# Substitutions in a minibinder against elongation factor P

The target is elongation factor P from *Buchnera aphidicola*.

Target sequence: MITKNSNNLKKGTKILINSEPYIIESSEFVKPGKGQAFIRMKLKNLISEKLLDKTCKSTDTFHIAEVITTSALYLYKDVDNYFFMEKKSFEQFSLKKNVLKKHQKWLIEQNEYLVNIWNNKIISIVPNNFIISKIIKINNNIKGNSVTSSTNLAILSTGAVIKIPLFIKIGELIKVDTRSGEYVCRVKSI

Starting binder sequence: MKKLKKEIEELKRELKAEWKKFKKFQSSGGHDDEEIREEFLRELIKLAKELQKAREELRKEEKKKQ

Predicted starting complex, target first:
Amino acid sequence: MITKNSNNLKKGTKILINSEPYIIESSEFVKPGKGQAFIRMKLKNLISEKLLDKTCKSTDTFHIAEVITTSALYLYKDVDNYFFMEKKSFEQFSLKKNVLKKHQKWLIEQNEYLVNIWNNKIISIVPNNFIISKIIKINNNIKGNSVTSSTNLAILSTGAVIKIPLFIKIGELIKVDTRSGEYVCRVKSI
Amino acid sequence: MKKLKKEIEELKRELKAEWKKFKKFQSSGGHDDEEIREEFLRELIKLAKELQKAREELRKEEKKKQ
Repeated sequence: MITKNSNNLKKGTKILINSEPYIIESSEFVKPGKGQAFIRMKLKNLISEKLLDKTCKSTDTFHIAEVITTSALYLYKDVDNYFFMEKKSFEQFSLKKNVLKKHQKWLIEQNEYLVNIWNNKIISIVPNNFIISKIIKINNNIKGNSVTSSTNLAILSTGAVIKIPLFIKIGELIKVDTRSGEYVCRVKSI
Repeated sequence: MKKLKKEIEELKRELKAEWKKFKKFQSSGGHDDEEIREEFLRELIKLAKELQKAREELRKEEKKKQ
């Protein structure tokens, strides 16, 4: 196990806290006029995505979390899991469906994803920031509750539902931001 | 045991080739044909399962020799 001093930890470093992997989102060194220097870190749990604020001595040490980020192809699913194949080794890994829940709809469109592997299991998926998807159905607002918006709801080939401008038609390819779930632009069909 | 290792390397070669074909299909605008895309995925899944099975057999054989 590799350990590092807290004053050598940078944004993006992955460490173990209570046997769980965290990524450092920010690290601030603080030296008061009197007293011992300390470090304030903001961390994110790589499994749960929960945020953690931690203050530690500059001399404290942490174990490095051996998280591998790699490209993997989504192959198939069963009742409880999605199965992926890592690009270089062709080893298969599973990801439990309860980890992805409502966001699984973005996975099928791409088929290839960045994944985080820890202890020989996929603990998280990093979807591409953008996907290109085809519109299969457009629904008008059923009740017209939107007072100011002139958008339609579109169903994508993955089953995802997003708001689109009125000029977009069934069968068009569109670029979608997977972080916000929002329409970005049309994609030229070639 | 050598037979299994040979089979594993051959399957890896086939997977690499099939994945390369799939990527070429995708980058040349092949998104438009879902049926052909599904066929590529089906072949990749078949090869991946064969490889996993061969790897599991190799691990079992190595354990027996210890």

All structures and binding effects described here are computed, not measured.

## K12E, Q26N and L41V

In the binder's first helix, Lys12 rests on target Phe90 and Gln26 grazes target Gln110. Leu41, in its second helix, has no lasting contact. What happens with K12E, Q26N and L41V?

Predicted binding is greatly reduced, and no reliable pose emerges. Reversing the charge at position 12 may contribute, but the three effects cannot be separated. The starting design remains the baseline.

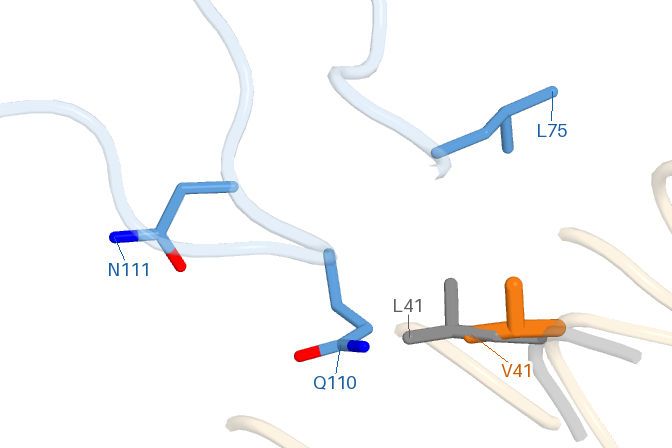
L41V, with the old side chain gray, the new one orange, and target Leu75, Gln110 and Asn111 blue. Only one of the repeated predictions is pictured each time, with dashes for its possible hydrogen bonds; the text goes by what most predictions agree on, which may be fewer bonds.

## I45M and A48H

On the second helix, Ile45 lies against target Leu75 and Tyr76, while the backbone of Ala48 hydrogen-bonds to target Gln92. How do I45M and A48H fare?

The design is predicted to bind far more weakly, without a settled pose, and is dropped. Histidine may be too bulky where the helix approaches the target, though methionine could also be responsible.

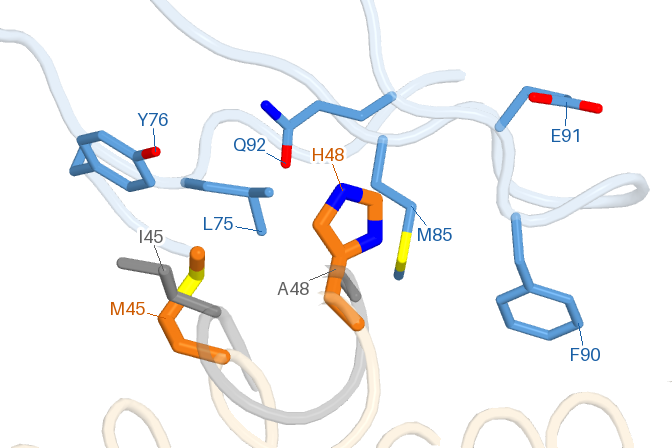
A48H and I45M with target Leu75, Tyr76, Met85, Phe90, Glu91 and Gln92.

## K49T and L51V

Further along that helix, Lys49 leans on target Tyr76 and Leu51 brushes target Phe90. What do K49T and L51V do?

They are expected to reduce affinity sharply, leaving the binder's placement uncertain. Both introduce beta-branched side chains, which may destabilize the helix. The baseline stands.

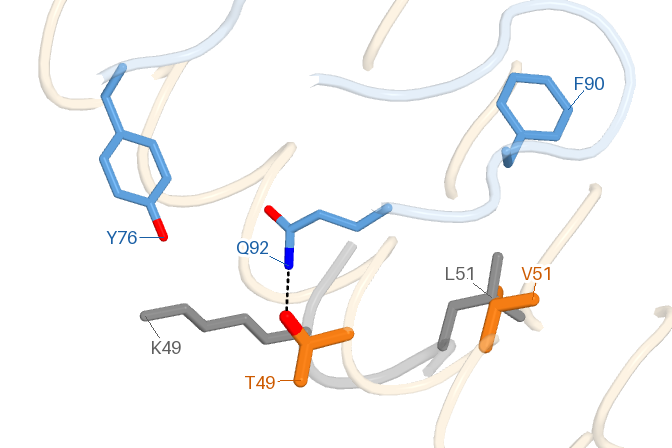
K49T and L51V with target Tyr76, Phe90 and Gln92.

## K12N and L15Y

First-helix Lys12 and Leu15 both contact target Phe90, and Leu15 also meets target Met85. What follows from K12N and L15Y?

Predicted binding is much reduced, with no dependable pose, so neither is kept. Tyrosine may crowd this nonpolar patch, and asparagine lacks lysine's long carbon chain for covering the ring.

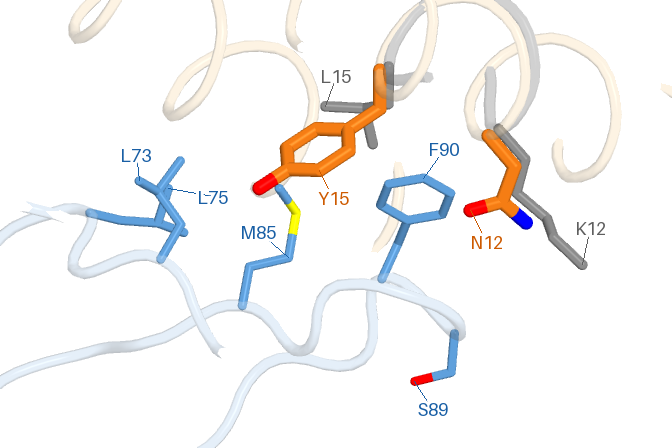
L15Y and K12N laid onto the baseline pose, with target Leu73, Leu75, Met85, Ser89 and Phe90.

## L41V and I45F

Binder Leu41 has no steady partner, whereas Ile45, a turn away, touches target Leu75 and Tyr76. How does the design respond to L41V and I45F?

It is predicted to bind much more weakly and cannot be placed reliably. Valine at 41, now present in two weakened designs, may be unsuitable, or the ring may not fit at 45. Both are discarded.

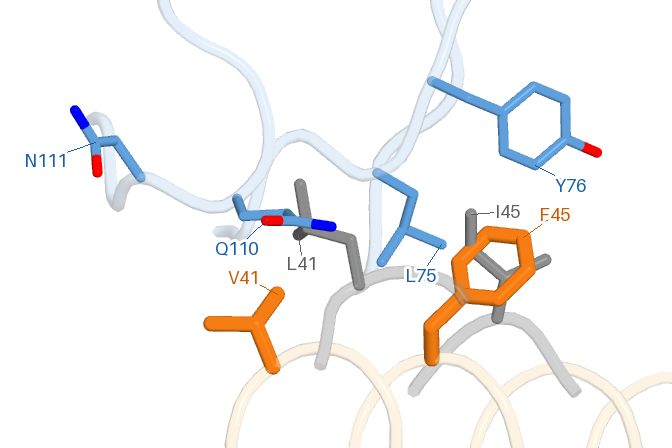
I45F and L41V with target Leu75, Tyr76, Gln110 and Asn111.

## R37K and I45L

Second-helix Arg37 skims target Ile108, Glu109 and Asn111, and binder Ile45 sits on target Leu75 and Tyr76. What is the effect of R37K and I45L?

Predicted binding is reduced, and the baseline stays. Both substitutions are chemically conservative, and the pose is too uncertain for contacts to explain the loss.

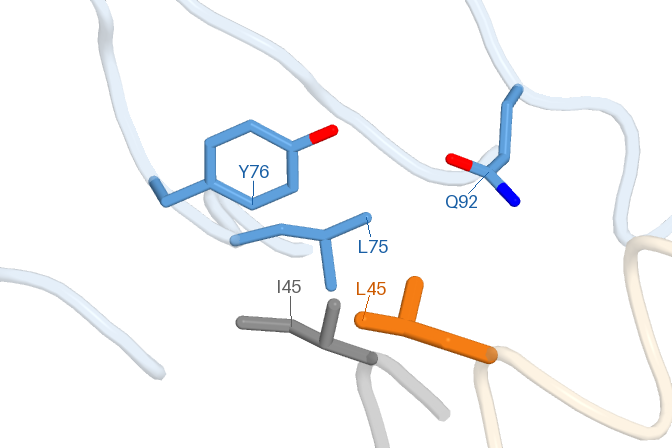
I45L with target Leu75, Tyr76 and Gln92.

## R37K and L41F

Binder Arg37 makes only glancing contacts, and Leu41 makes none consistently. What comes of pairing R37K with L41F?

Predicted binding is improved, and this design becomes the baseline. Phe41 nestles against target Leu73, Leu75 and Gln110, while Lys37 only grazes Gln110. Binder Glu38 gains a hydrogen bond to Gln110 and Ala48 settles against target Gln92, although binder Trp19 loses target Glu86. The ring probably drives the gain by reaching a largely nonpolar surface that leucine missed, but it is not tested alone.

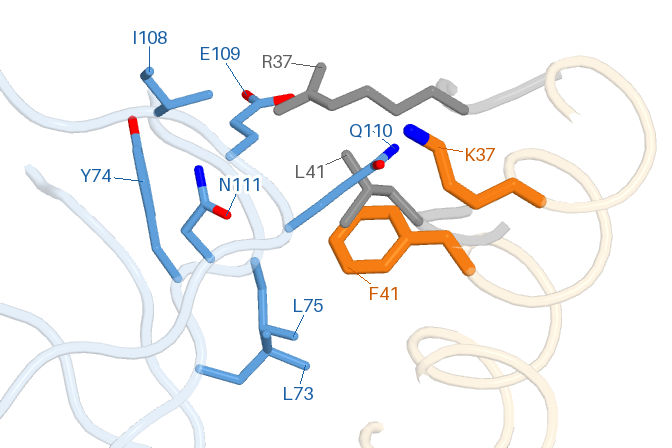
L41F and R37K with target residues including Leu73, Leu75 and Gln110.

## K12L and F41T

Binder Lys12 contacts target Phe90, and Phe41 covers target Leu73, Leu75 and Gln110. Where do K12L and F41T lead?

The design is predicted to bind more weakly and is set aside. Leu12 still touches Phe90. Thr41 hydrogen-bonds to Gln110 but misses both leucines, and binder Trp19, Gln26 and Glu38 lose hydrogen bonds, though Gln52 gains one. The new polar contacts seemingly cannot replace the ring's nonpolar coverage.

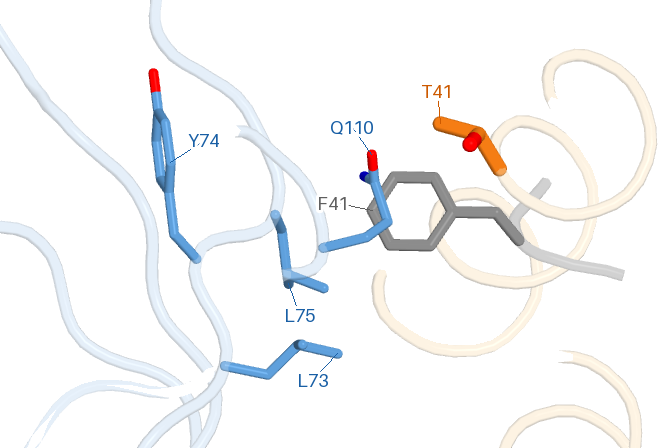
F41T with target Leu73, Tyr74, Leu75 and Gln110.

## L15M, G29L and E38T

Binder Leu15 touches target Met85 and Phe90, loop residue Gly29 brushes target Ile190, and second-helix Glu38 hydrogen-bonds to target Gln110. What do L15M, G29L and E38T bring?

They are expected to reduce affinity, so the baseline holds. Met15 keeps both partners, Leu29 finds none, and Thr38 loses the hydrogen bond, probably being too short. Binder Trp19 also loses its bond to target Glu112, and Ile45 slips off target Leu75, so the cause may be shared.

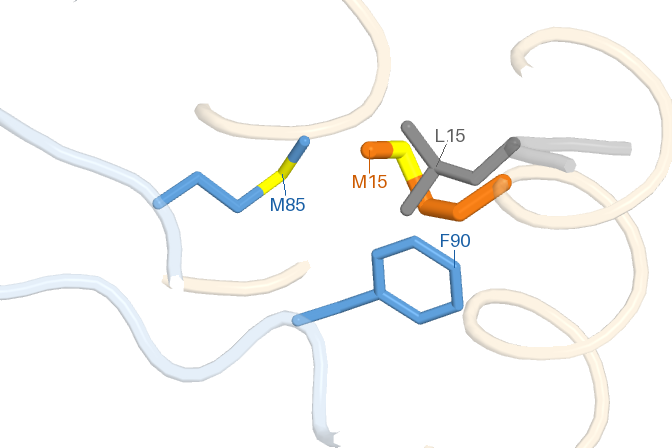
L15M with target Met85 and Phe90.

## A48L and Q52M

Second-helix Ala48 and Gln52 both lie against target Gln92, which also hydrogen-bonds to the Ala48 backbone. How do A48L and Q52M affect binding?

Predicted binding is strongly reduced, with no clear pose, and neither is retained. As with histidine, bulk at 48 may hold the helix away from the target, although Q52M could contribute.

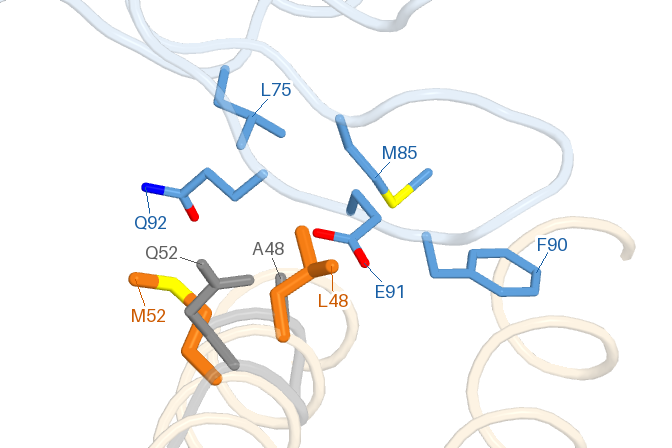
A48L and Q52M with target Leu75, Met85, Phe90, Glu91 and Gln92.

## K16R and A48G

First-helix Lys16 rests on target Phe90, and binder Ala48 abuts target Gln92. What results from K16R and A48G?

This design is predicted to bind more tightly and becomes the baseline. Arg16 stays on Phe90, while Gly48 only skims target Met85 and Gln92. Binder Phe22 now reaches target Leu73, and Lys37 hydrogen-bonds to target Gln110, though binder Lys49, Gln52 and Arg55 give up contacts. Removing the methyl group may let the helices settle differently, but arginine's share is unknown.

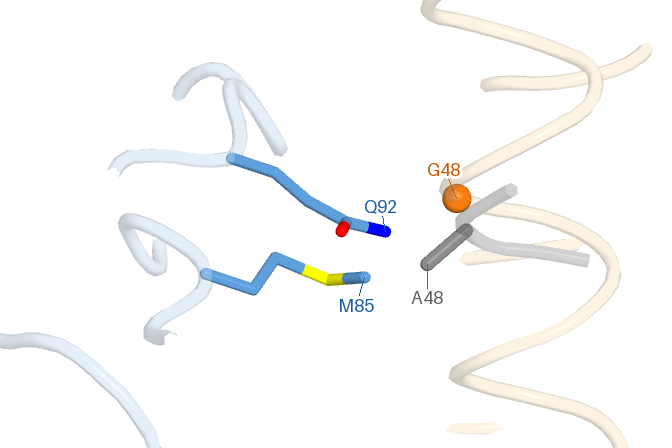
A48G with target Met85 and Gln92.

## L15I and Q26M

In the first helix, Leu15 contacts target Met85 and Phe90, and Gln26 now hydrogen-bonds to target Asn111 and the Gln110 backbone. What about L15I and Q26M?

A large reduction in affinity is predicted, and the pose becomes unreliable. Methionine cannot reproduce the amide's hydrogen bonds, and isoleucine's branching may fit poorly. The baseline is kept.

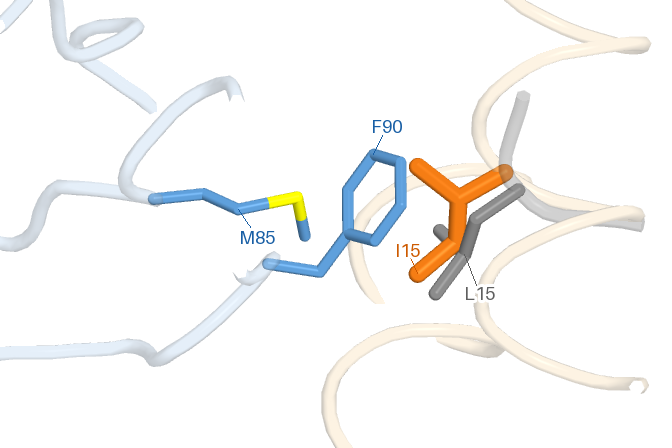
L15I laid onto the baseline pose, with target Met85 and Phe90.

## H31R and I45L

Early in the second helix, His31 grazes target Ile190, while binder Ile45 now rests on target Tyr76. Do H31R and I45L make a difference?

Predicted binding is essentially unchanged, so the baseline stays. Arg31 lies against Ile190 and hydrogen-bonds to its backbone, and Leu45 trades Tyr76 for target Leu75. Binder Lys23 comes near target Lys87, and their like charges may offset any gain.

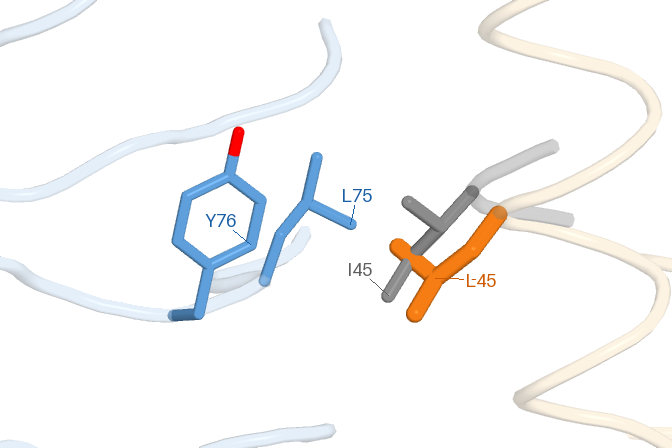
I45L with target Leu75 and Tyr76.

## E10S, H31R and F40A

First-helix Glu10 and second-helix Phe40 have no lasting target contact, and binder His31 only brushes target Ile190. How do E10S, H31R and F40A fare?

Together they are expected to enhance affinity, and all are carried forward. None of the new residues touches the target steadily, and binder Gln26 loses its bond to target Asn111. The contacts do not explain this gain.

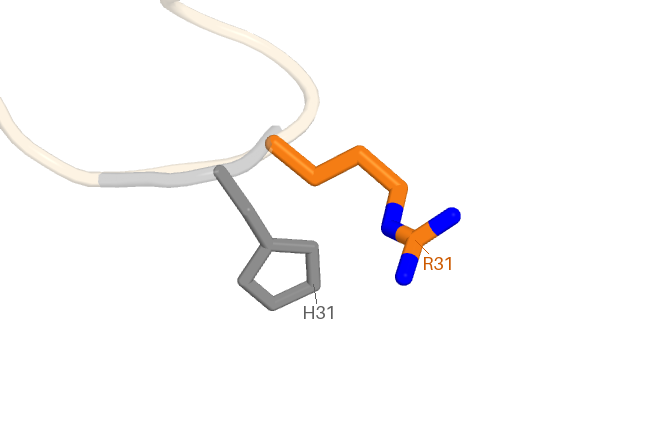
H31R, with no target residue close enough to be drawn.

## L15W and F41L

First-helix Leu15 lies against target Met85 and Phe90, and second-helix Phe41 covers target Leu73, Leu75 and Gln110. What happens with L15W and F41L?

The design is predicted to bind far more weakly, with no reliable placement, so the baseline stands. Tryptophan may fit poorly in a site that seems to suit leucine's shape, while leucine at 41 probably gives up the ring's coverage. Either or both could account for the loss.

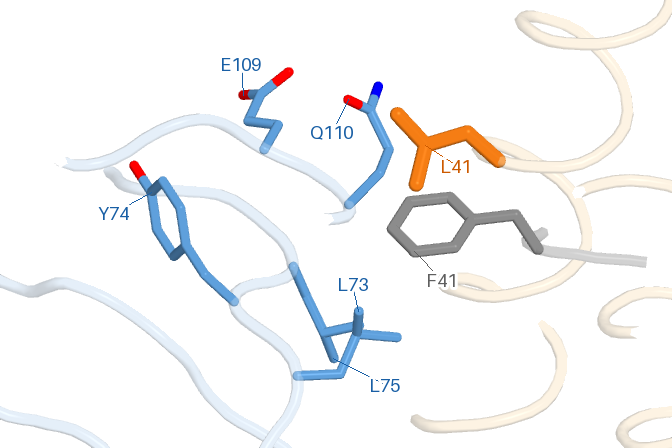
F41L with target Leu73, Tyr74, Leu75, Glu109 and Gln110.

## The resulting design

The best design carries E10S, K16R, H31R, R37K, F40A, L41F and A48G. It is predicted to bind far more tightly than the start, with a confidently modelled interface.

Final sequence: MKKLKKEIESLKRELRAEWKKFKKFQSSGGRDDEEIKEEAFRELIKLGKELQKAREELRKEEKKKQ

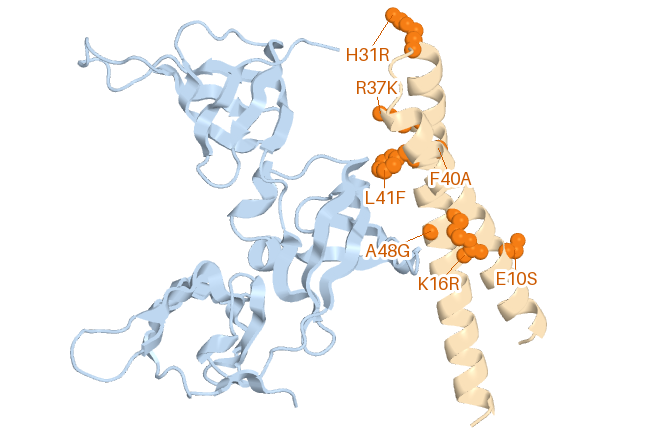
The final complex, with the target pale blue, the binder pale orange and the substituted side chains as orange spheres.

## What the predictions favor

The predictions favor nonpolar cover for the target's strands. Binder Leu15 and Trp19 contact target Met85 and Phe90, with binder Lys12, Arg16 and Leu51 also around that ring. Binder Trp19, Phe22 and Phe41 cover target Leu73, while Phe41 and Ile45 share target Leu75. Among the residues tried, the best choices appear to be leucine at 15, phenylalanine at 41, isoleucine or sometimes leucine at 45, and glycine or alanine at 48.

Long polar side chains suit the edges. Binder Gln26, Lys37 and Glu38 hydrogen-bond to target Gln110. Salt bridges join binder Lys23 to target Glu112, and binder Arg55 and Arg59 to target Glu91.

The predictions argue against bulk at 48, smaller residues at 41, replacing Leu15, and removing the hydrogen bonds at 26 and 38. Because every design combines substitutions, each of these preferences remains an inference.